Interviewer: What is the target?

Designer: It is a DUF4406 domain-containing protein, possibly just one domain of it, paired here with an 83-residue minibinder. Every structure and binding outcome we discuss is computed; none is measured.

Interviewer: The target sequence is MTKLFISQPMRGRRMADIVRERKTLVADAAVALQEDEIAVLDTLFDDTDATPLALLARALGKLAEADAVIFAPGWETARGCRMEHLAAEEYGIRIVEG

The starting binder is SSPEERSVERLEELIQALDDMLELFGSYMSISDDSARLFDRAVDEVEDIVANLPVPPGDGEDFLRKAAENTAKFEALFKRKNQ

Folding the sequences together gives this model.
Amino acid sequence: MTKLFISQPMRGRRMADIVRERKTLVADAAVALQEDEIAVLDTLFDDTDATPLALLARALGKLAEADAVIFAPGWETARGCRMEHLAAEEYGIRIVEG
Amino acid sequence: SSPEERSVERLEELIQALDDMLELFGSYMSISDDSARLFDRAVDEVEDIVANLPVPPGDGEDFLRKAAENTAKFEALFKRKNQ
């Protein structure tokens, strides 16, 4: 089963909107990968004590497990998404076009 | 809108978010404790808002039932995904 990482801007957004967008991105990735089922890596971190860099480090750990990554529309505006995109490119993780 | 109308709108949003979380988490390899806490906080918020609704709380009982149904579904899903 293909392991999917989702890179999504979250700052200033309601959790309901984040979750709804993730549902759409999972569906988009399944179509692009031509797979009926994919396994999503859980990156909805809820750690109010962690620094942004520490959260990025946790996210990069999950990205290292991934077979593919999909980027939400507007990812370019979010520092964390840009770092994840660079990591995917430089370390050869497949980027799914959504 | 009135405070009561805003509370009902928030309750509807929270129930929808719980439904969306269940659908999303169905695709997960495993569900983290962080994700479980996010789900639980949404349930807690439903309970808190209903507890502060004006008396009598007719619609409040319906929202509590929906949250309890979602909690039961989440617990079954969590067990399945993490075993």
């Amino acid at each position: 089963m293909t392991k999917l990482f989702i890179s999504q801007p979250m700052r200033g957004r309601r959790m309901a909107d984040i979750v709804r967008e993730r549902k759409t991105l999972v569906a988009d990735a399944a179509v692009a990968l031509q797979e009926d089922e994919i396994a999503v890596l859980d990156t909805l971190f809820d750690d109010t004590d962690a620094t942004p860099l520490a959260l990025l480090a946790r996210a990069l750990g999950k990205l290292a497990e991934a077979d593919a990554v999909i980027f939400a529309p507007g990812w370019e505006t979010a520092r964390g998404c840009r770092m994840e995109h660079l990591a995917a490119e430089e370390y050869g993780i497949r980027i799914v076009e959504g | 809108s009135s405070p009561e109308e805003r509370s009902v709108e928030r309750l509807e949003e929270l129930i929808q978010a719980l439904d969306d979380m269940l659908e999303l988490f169905g695709s997960y390899m495993s569900i983290s404790d962080d994700s479980a806490r996010l789900f639980d906080r949404a349930v807690d918020e439903v309970e808190d808002i209903v507890a502060n609704l004006p008396v009598p709380p007719g619609d409040g009982e319906d929202f509590l039932r929906k949250a309890a149904e979602n909690t039961a579904k989440f617990e079954a899903l969590f067990k399945r995904k993490n075993q």

Where does it sit?

Designer: Binder helix 1 lies along the target helix carrying M15, V19 and K23. The following loop and helix 2 meet the target's stretch from A39 to D46.

Interviewer: Take R37E, in binder helix 2, where R37 hydrogen-bonds to the backbone of target D46. Does that give the target a stronger partner?

Designer: An equivalent one, by prediction, so R37 stays. Glutamate only grazes D46, which suggests the original hydrogen bond contributes little here.

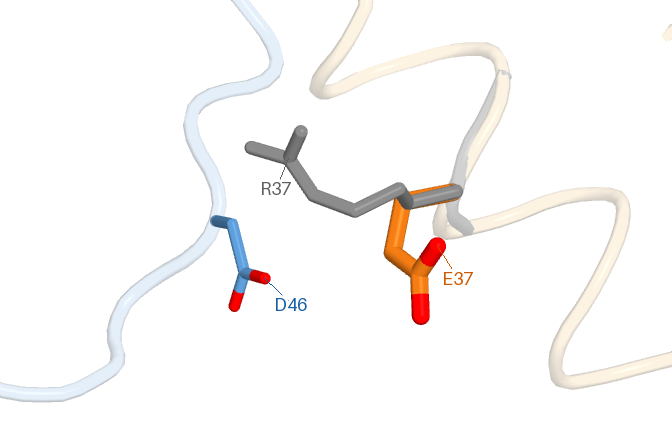
R37E beside target D46, with the old side chain gray, the new one orange and target residues blue. Dashes in these pictures mark polar contacts in a single prediction; the text counts only contacts that most of the models share.

Interviewer: The binder's loop residue Y28 rests on target V40 and D42. Does Y28F weaken or strengthen the association?

Designer: It is predicted to strengthen it, making this the best design so far. Phenylalanine keeps both contacts and reaches target L44, although binder L38 loses that residue. A ring without a hydroxyl probably suits this largely hydrophobic patch.

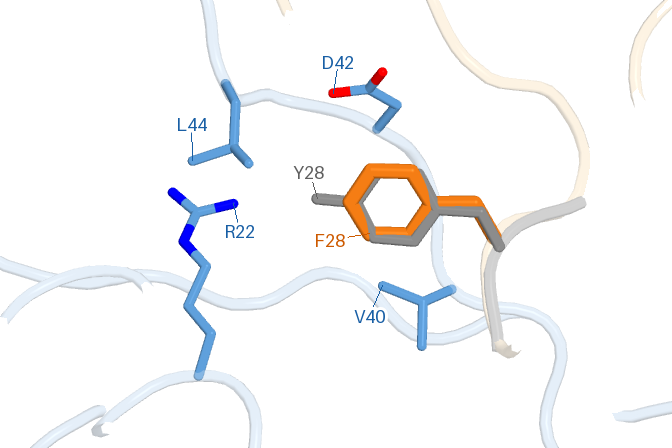
Y28F with target R22, V40, D42 and L44.

Interviewer: S27, ending binder helix 1, touches target V40 and forms a backbone-to-backbone hydrogen bond with it. Is binding stronger or weaker with S27T?

Designer: Weaker in the prediction, so serine stays. Threonine keeps both interactions and binder L38 regains target L44, so the contacts don't explain the drop.

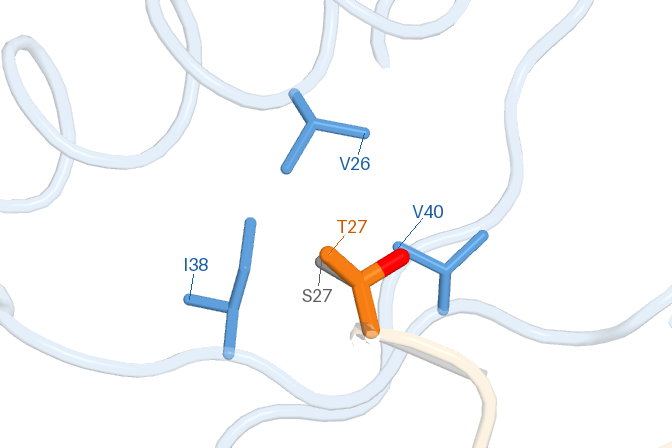
S27T with target V26, I38 and V40.

Interviewer: What do E23D, S27T and M29E together do to affinity? Binder E23 pairs with target K23, S27 meets V40, and loop residue M29 lies against K3 and A39 while bonding to V40's backbone.

Designer: They raise predicted affinity, and all three carry forward. D23 keeps the salt bridge and both backbone bonds survive. E29 gives up A39 and approaches the like-charged E65, but forms a salt bridge with target K3. Binder L38 also recovers target L44. No single mutation can take the credit, and S27T alone was unfavorable.

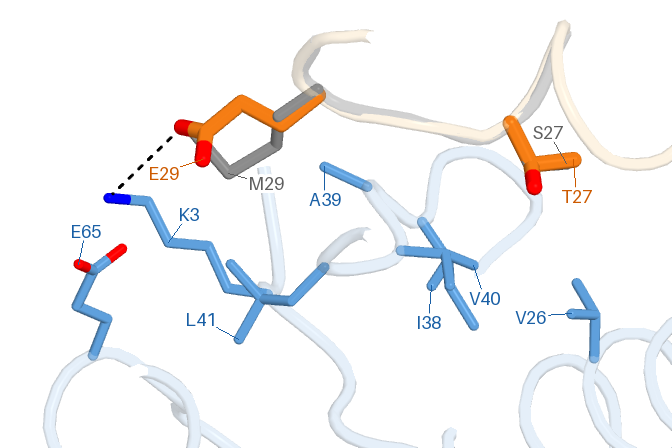
M29E and S27T with target K3, V26, V40 and E65 among the surrounding residues.

Interviewer: In binder helix 2, D34 touches target F45 and D46, bonds to D46's backbone and pairs with R58. Does D34K make a stronger partner?

Designer: A far weaker one is predicted, and D34 stays. Lysine trades those contacts for a salt bridge with target D47, and binder R37 loses the salt bridge it now has with D46. Losing the backbone bond while putting positive charge near R58 probably accounts for the damage.

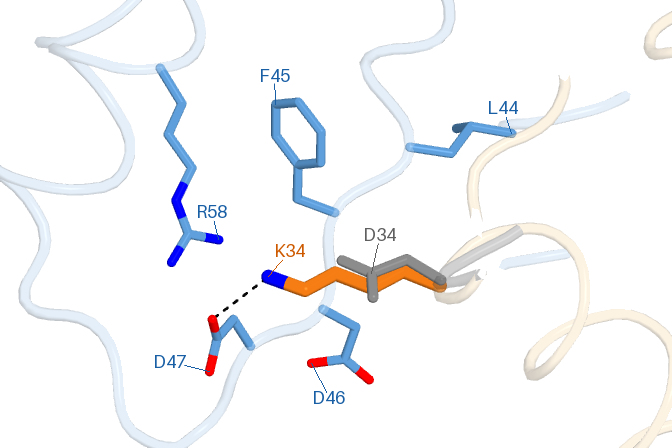
D34K with target F45, D46, D47 and R58.

Interviewer: A17, in binder helix 1, touches only target A16. Does A17L weaken or strengthen the association?

Designer: It strengthens the modelled association and becomes the best design so far. Leucine spans target M15, A16 and V19, and binder M21 gains M15 too. It likely covers hydrophobic surface that alanine is too short to reach.

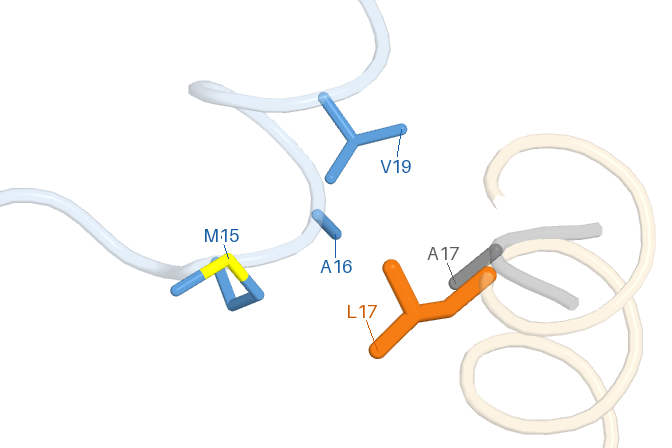
A17L with target M15, A16 and V19.

Interviewer: R41, in binder helix 2, forms a salt bridge with target D46. Stronger or weaker with R41K?

Designer: Predicted binding is about equal, so arginine remains. Lysine makes the same bridge, suggesting either positive side chain serves.

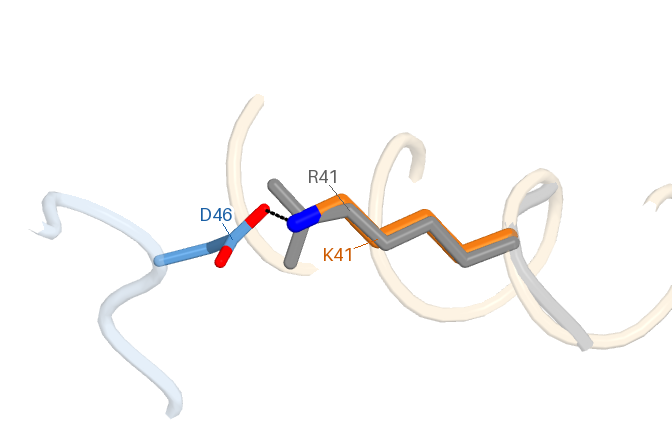
R41K beside target D46.

Interviewer: Binder F28 covers target V40, D42 and L44. What does F28L do to affinity?

Designer: It reduces predicted affinity, so F28 stays. Leucine misses L44, while binder F25 loses L44 and T27 loses its packing against V40. The larger ring seems to support its neighbors' fit as well as its own.

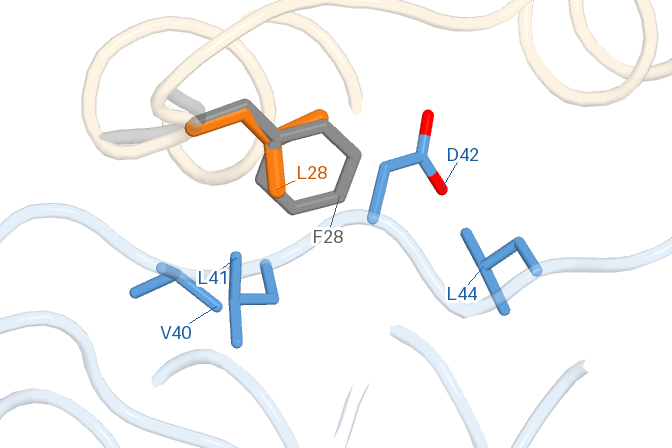
F28L with target V40, L41, D42 and L44.

Interviewer: In the best design so far, D34 touches target F45 and D46 and bonds to D46's backbone. Does D34S make a stronger partner?

Designer: A comparable one, computationally, and it isn't adopted. Serine still touches D46 and bonds to the backbone of target L44 instead. A small hydrogen-bonding side chain apparently suffices without negative charge.

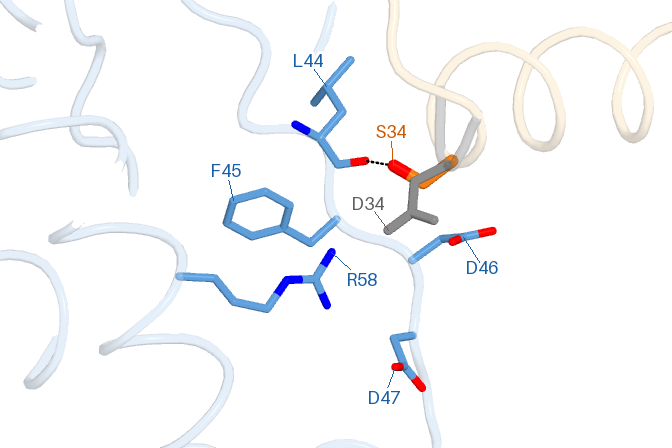
D34S with target L44, F45, D46 and R58.

Interviewer: Consider F25I, D34N and R37E. F25 in binder helix 1 touches target L44, D34 meets F45 and D46, and R37 pairs with D46. Does the combination weaken or strengthen the association?

Designer: It weakens it greatly in the prediction and is dropped. N34 bonds to the backbone of target L44 and D46, but I25 and E37 make no lasting contact. Binder M21 also loses target M15, and T27 loses V26. Lost packing and charge pairing may both matter, but their shares can't be separated.

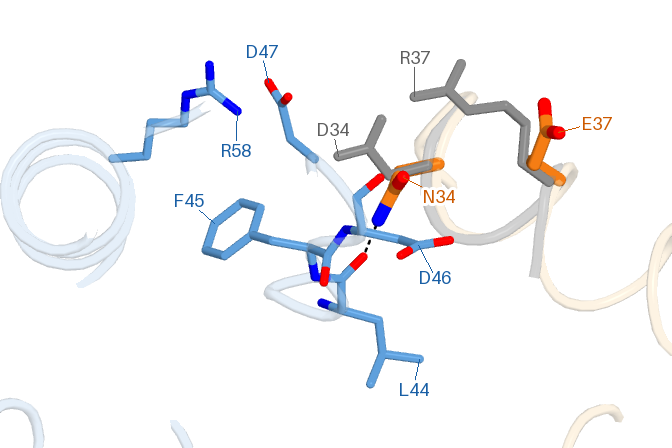
D34N and R37E with target L44, F45, D46 and R58.

Interviewer: Take F28L, D34S and A42V. Binder F28 covers target V40, D42 and L44, D34 meets F45 and D46, and A42 in helix 2 has no stable target contact. Stronger or weaker?

Designer: Weaker, as modelled, so none is kept. L28 misses target L44, S34 bonds to its backbone, and V42 stays off the interface. Binder M21, F25 and T27 lose packing too. F28L is the likeliest cause, since alone it was unfavorable and D34S was neutral.

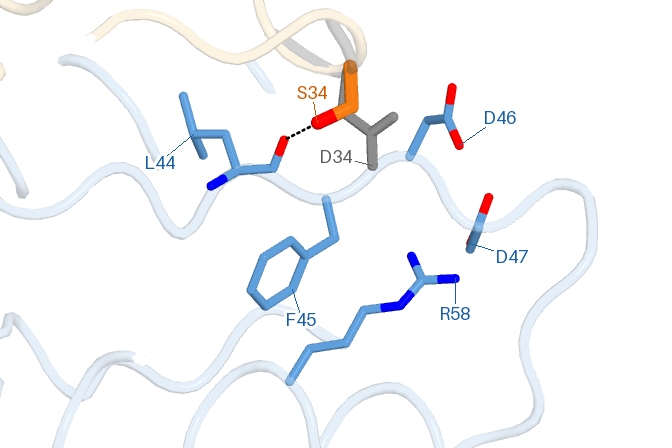
D34S with target L44, F45, D46 and R58.

Interviewer: S35, in binder helix 2, hydrogen-bonds to target D42. What does S35Q do to affinity?

Designer: Computed affinity falls, so serine stays. Glutamine keeps that bond and adds one to target L44's backbone, but binder T27 loses packing on V26 and V40, and F28 loses L44. The longer side chain may push the loop out of place.

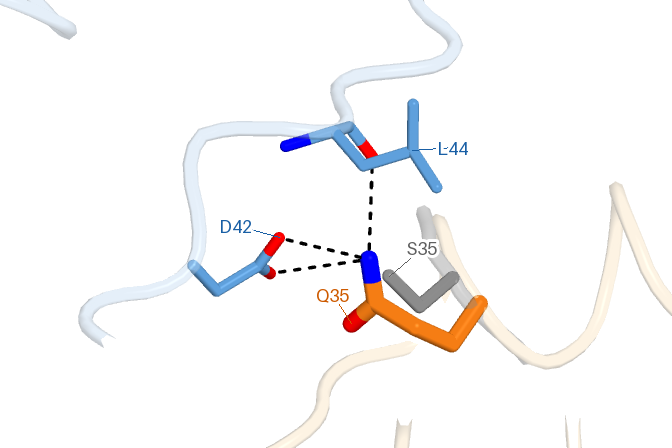
S35Q with target D42 and L44.

Interviewer: Binder E29 pairs with target K3, sits near E65 and bonds to V40 through its backbone. Does E29I make a stronger partner?

Designer: An equivalent one is predicted, so E29 remains. Isoleucine keeps the backbone bond and lies against target K3, A39, V40 and L41. That packing, with relief from E65's charge, may offset the lost salt bridge.

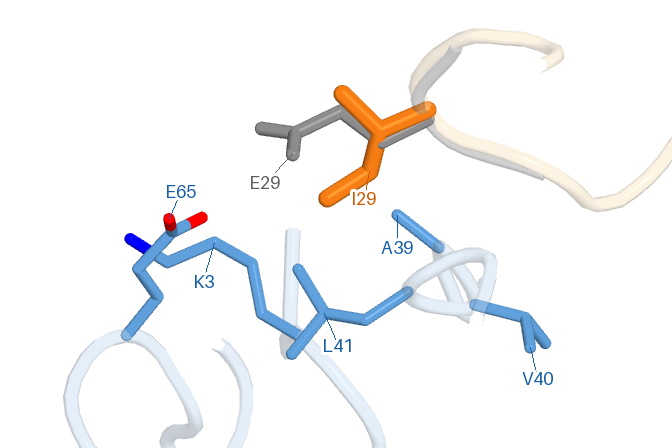
E29I with target K3, A39, V40, L41 and E65.

Interviewer: What about E13F, S30Q and L38T? E13 in binder helix 1 pairs with target R14, loop residue S30 brushes D42, and L38 in helix 2 covers M15, L44 and D46. Does the association weaken or strengthen?

Designer: It is predicted to weaken, and the variant is set aside. F13 swaps the salt bridge for contact with target A16, Q30 still just brushes D42, and T38 retains only M15. Binder D20 gains a bridge to target R20, but binder L17, M21 and F25 lose packing. A thinner hydrophobic interface is a plausible cause, though no mutation is isolated.

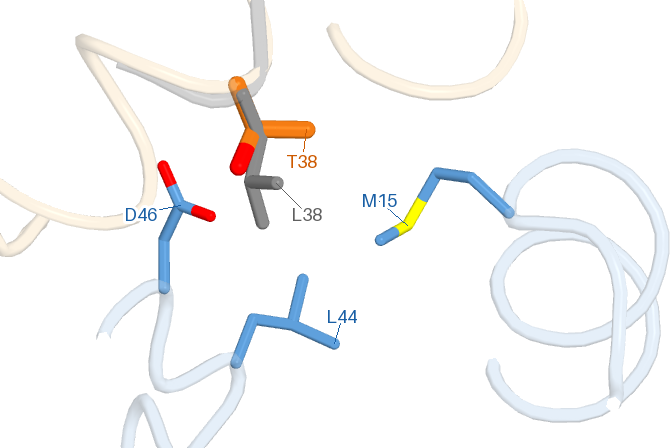
L38T with target M15, L44 and D46.

Interviewer: Return to binder E29, with its bridge to target K3 and backbone bond to V40. Stronger or weaker with E29D?

Designer: Neither, by prediction, and glutamate stays. Aspartate loses K3 and remains near E65, but keeps the backbone bond. The K3 bridge therefore looks dispensable.

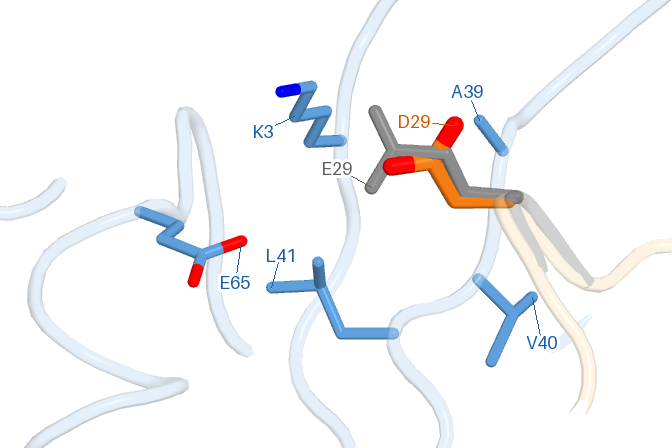
E29D with target K3, V40, L41 and E65.

Interviewer: What do S30T, R41K and K73R do to affinity? Binder S30 skims target D42, R41 pairs with D46, and K73 in helix 3 is off the interface.

Designer: They leave predicted affinity about the same and aren't kept. Each replacement behaves like the original, as suits conservative changes. Elsewhere, binder E13 gains target A16 while T27, F28 and E29 shed some packing, with no evident net cost.

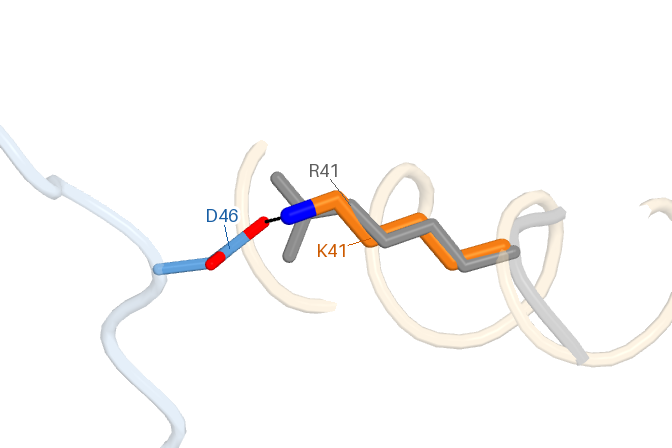
R41K beside target D46.

Interviewer: L24, in binder helix 1, rests against target V19 and R22. Does L24Y make a stronger partner?

Designer: A similar one in the model, so leucine stays. Tyrosine adds target I6, V26, V40 and L44 and hydrogen-bonds to R22, and binder E13 gains A16. But binder F25 and F28 lose L44, and T27 loses V26. The ring seems to take over surface its neighbors already covered.

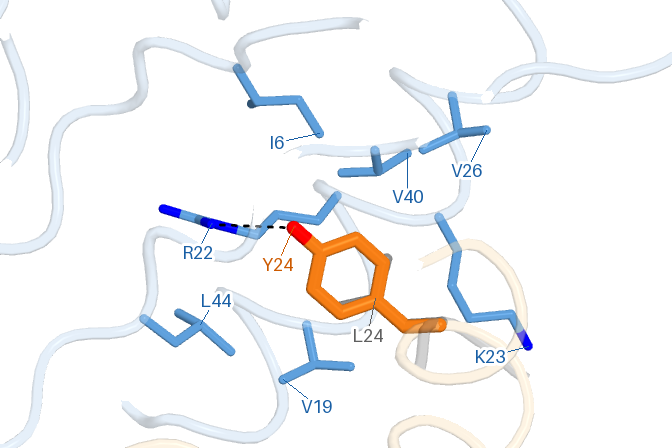
L24Y with target I6, V19, R22, V26, V40 and L44.

Interviewer: Consider F28L, D34E and R37E. Binder F28 covers target V40, D42 and L44, D34 meets F45 and D46, and R37 pairs with D46. Does this weaken or strengthen the association?

Designer: The predicted association is far weaker, so nothing carries forward. L28 misses L44, E34 trades its contacts for a bridge to target R58, and E37 loses D46. Binder M21, F25 and T27 also lose packing. F28L probably contributes, and losing both links to D46 may deepen the drop.

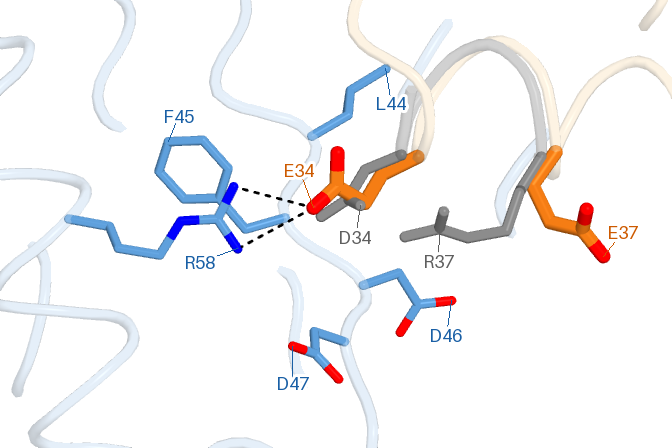
D34E and R37E with target L44, F45, D46 and R58.

Interviewer: D20, in binder helix 1, touches target K23 and forms a salt bridge with it. Stronger or weaker with D20N?

Designer: About equal in predicted binding, so D20 stays. Asparagine keeps touching K23 and hydrogen-bonds to it, which may be enough with binder D23 supplying negative charge nearby.

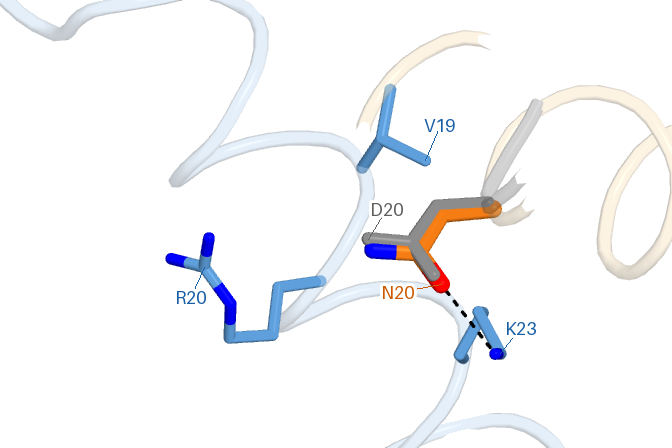
D20N with target V19, R20 and K23.

Interviewer: Which design is best overall?

Designer: The one carrying A17L, E23D, S27T, Y28F and M29E. It is predicted to bind far better than the start, with a confidently modelled interface. Its sequence is SSPEERSVERLEELIQLLDDMLDLFGTFESISDDSARLFDRAVDEVEDIVANLPVPPGDGEDFLRKAAENTAKFEALFKRKNQ

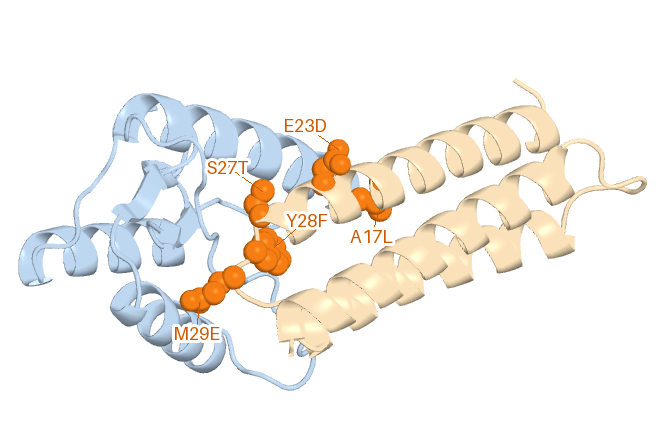
The final complex, with the target pale blue, the binder pale orange and side chains differing from the start as orange spheres.

Interviewer: What does this target want from a binder?

Designer: The predictions favor continuous hydrophobic cover over target M15, V19, V40 and L44. Leucine at binder position 17 and phenylalanine at 28 have the clearest support, with M21, L24, F25 and L38 completing the patch. Binder positions 27 and 29 hold target V40 through backbone bonds, and 29 accepts acidic or hydrophobic side chains.

Around that patch, the predictions favor aspartate or serine at binder position 34 to bond with the target backbone, and serine at 35 facing target D42. The binder's positive residues at 37 and 41 face target D46, and its acids at 20 and 23 face K23, though several individual charges appear replaceable.

They disfavor lysine at 34, glutamine at 35, shrinking the ring at 28, and combinations that strip both hydrophobic packing and links to target D46. Extra contacts seem to help only when the neighbors largely keep theirs.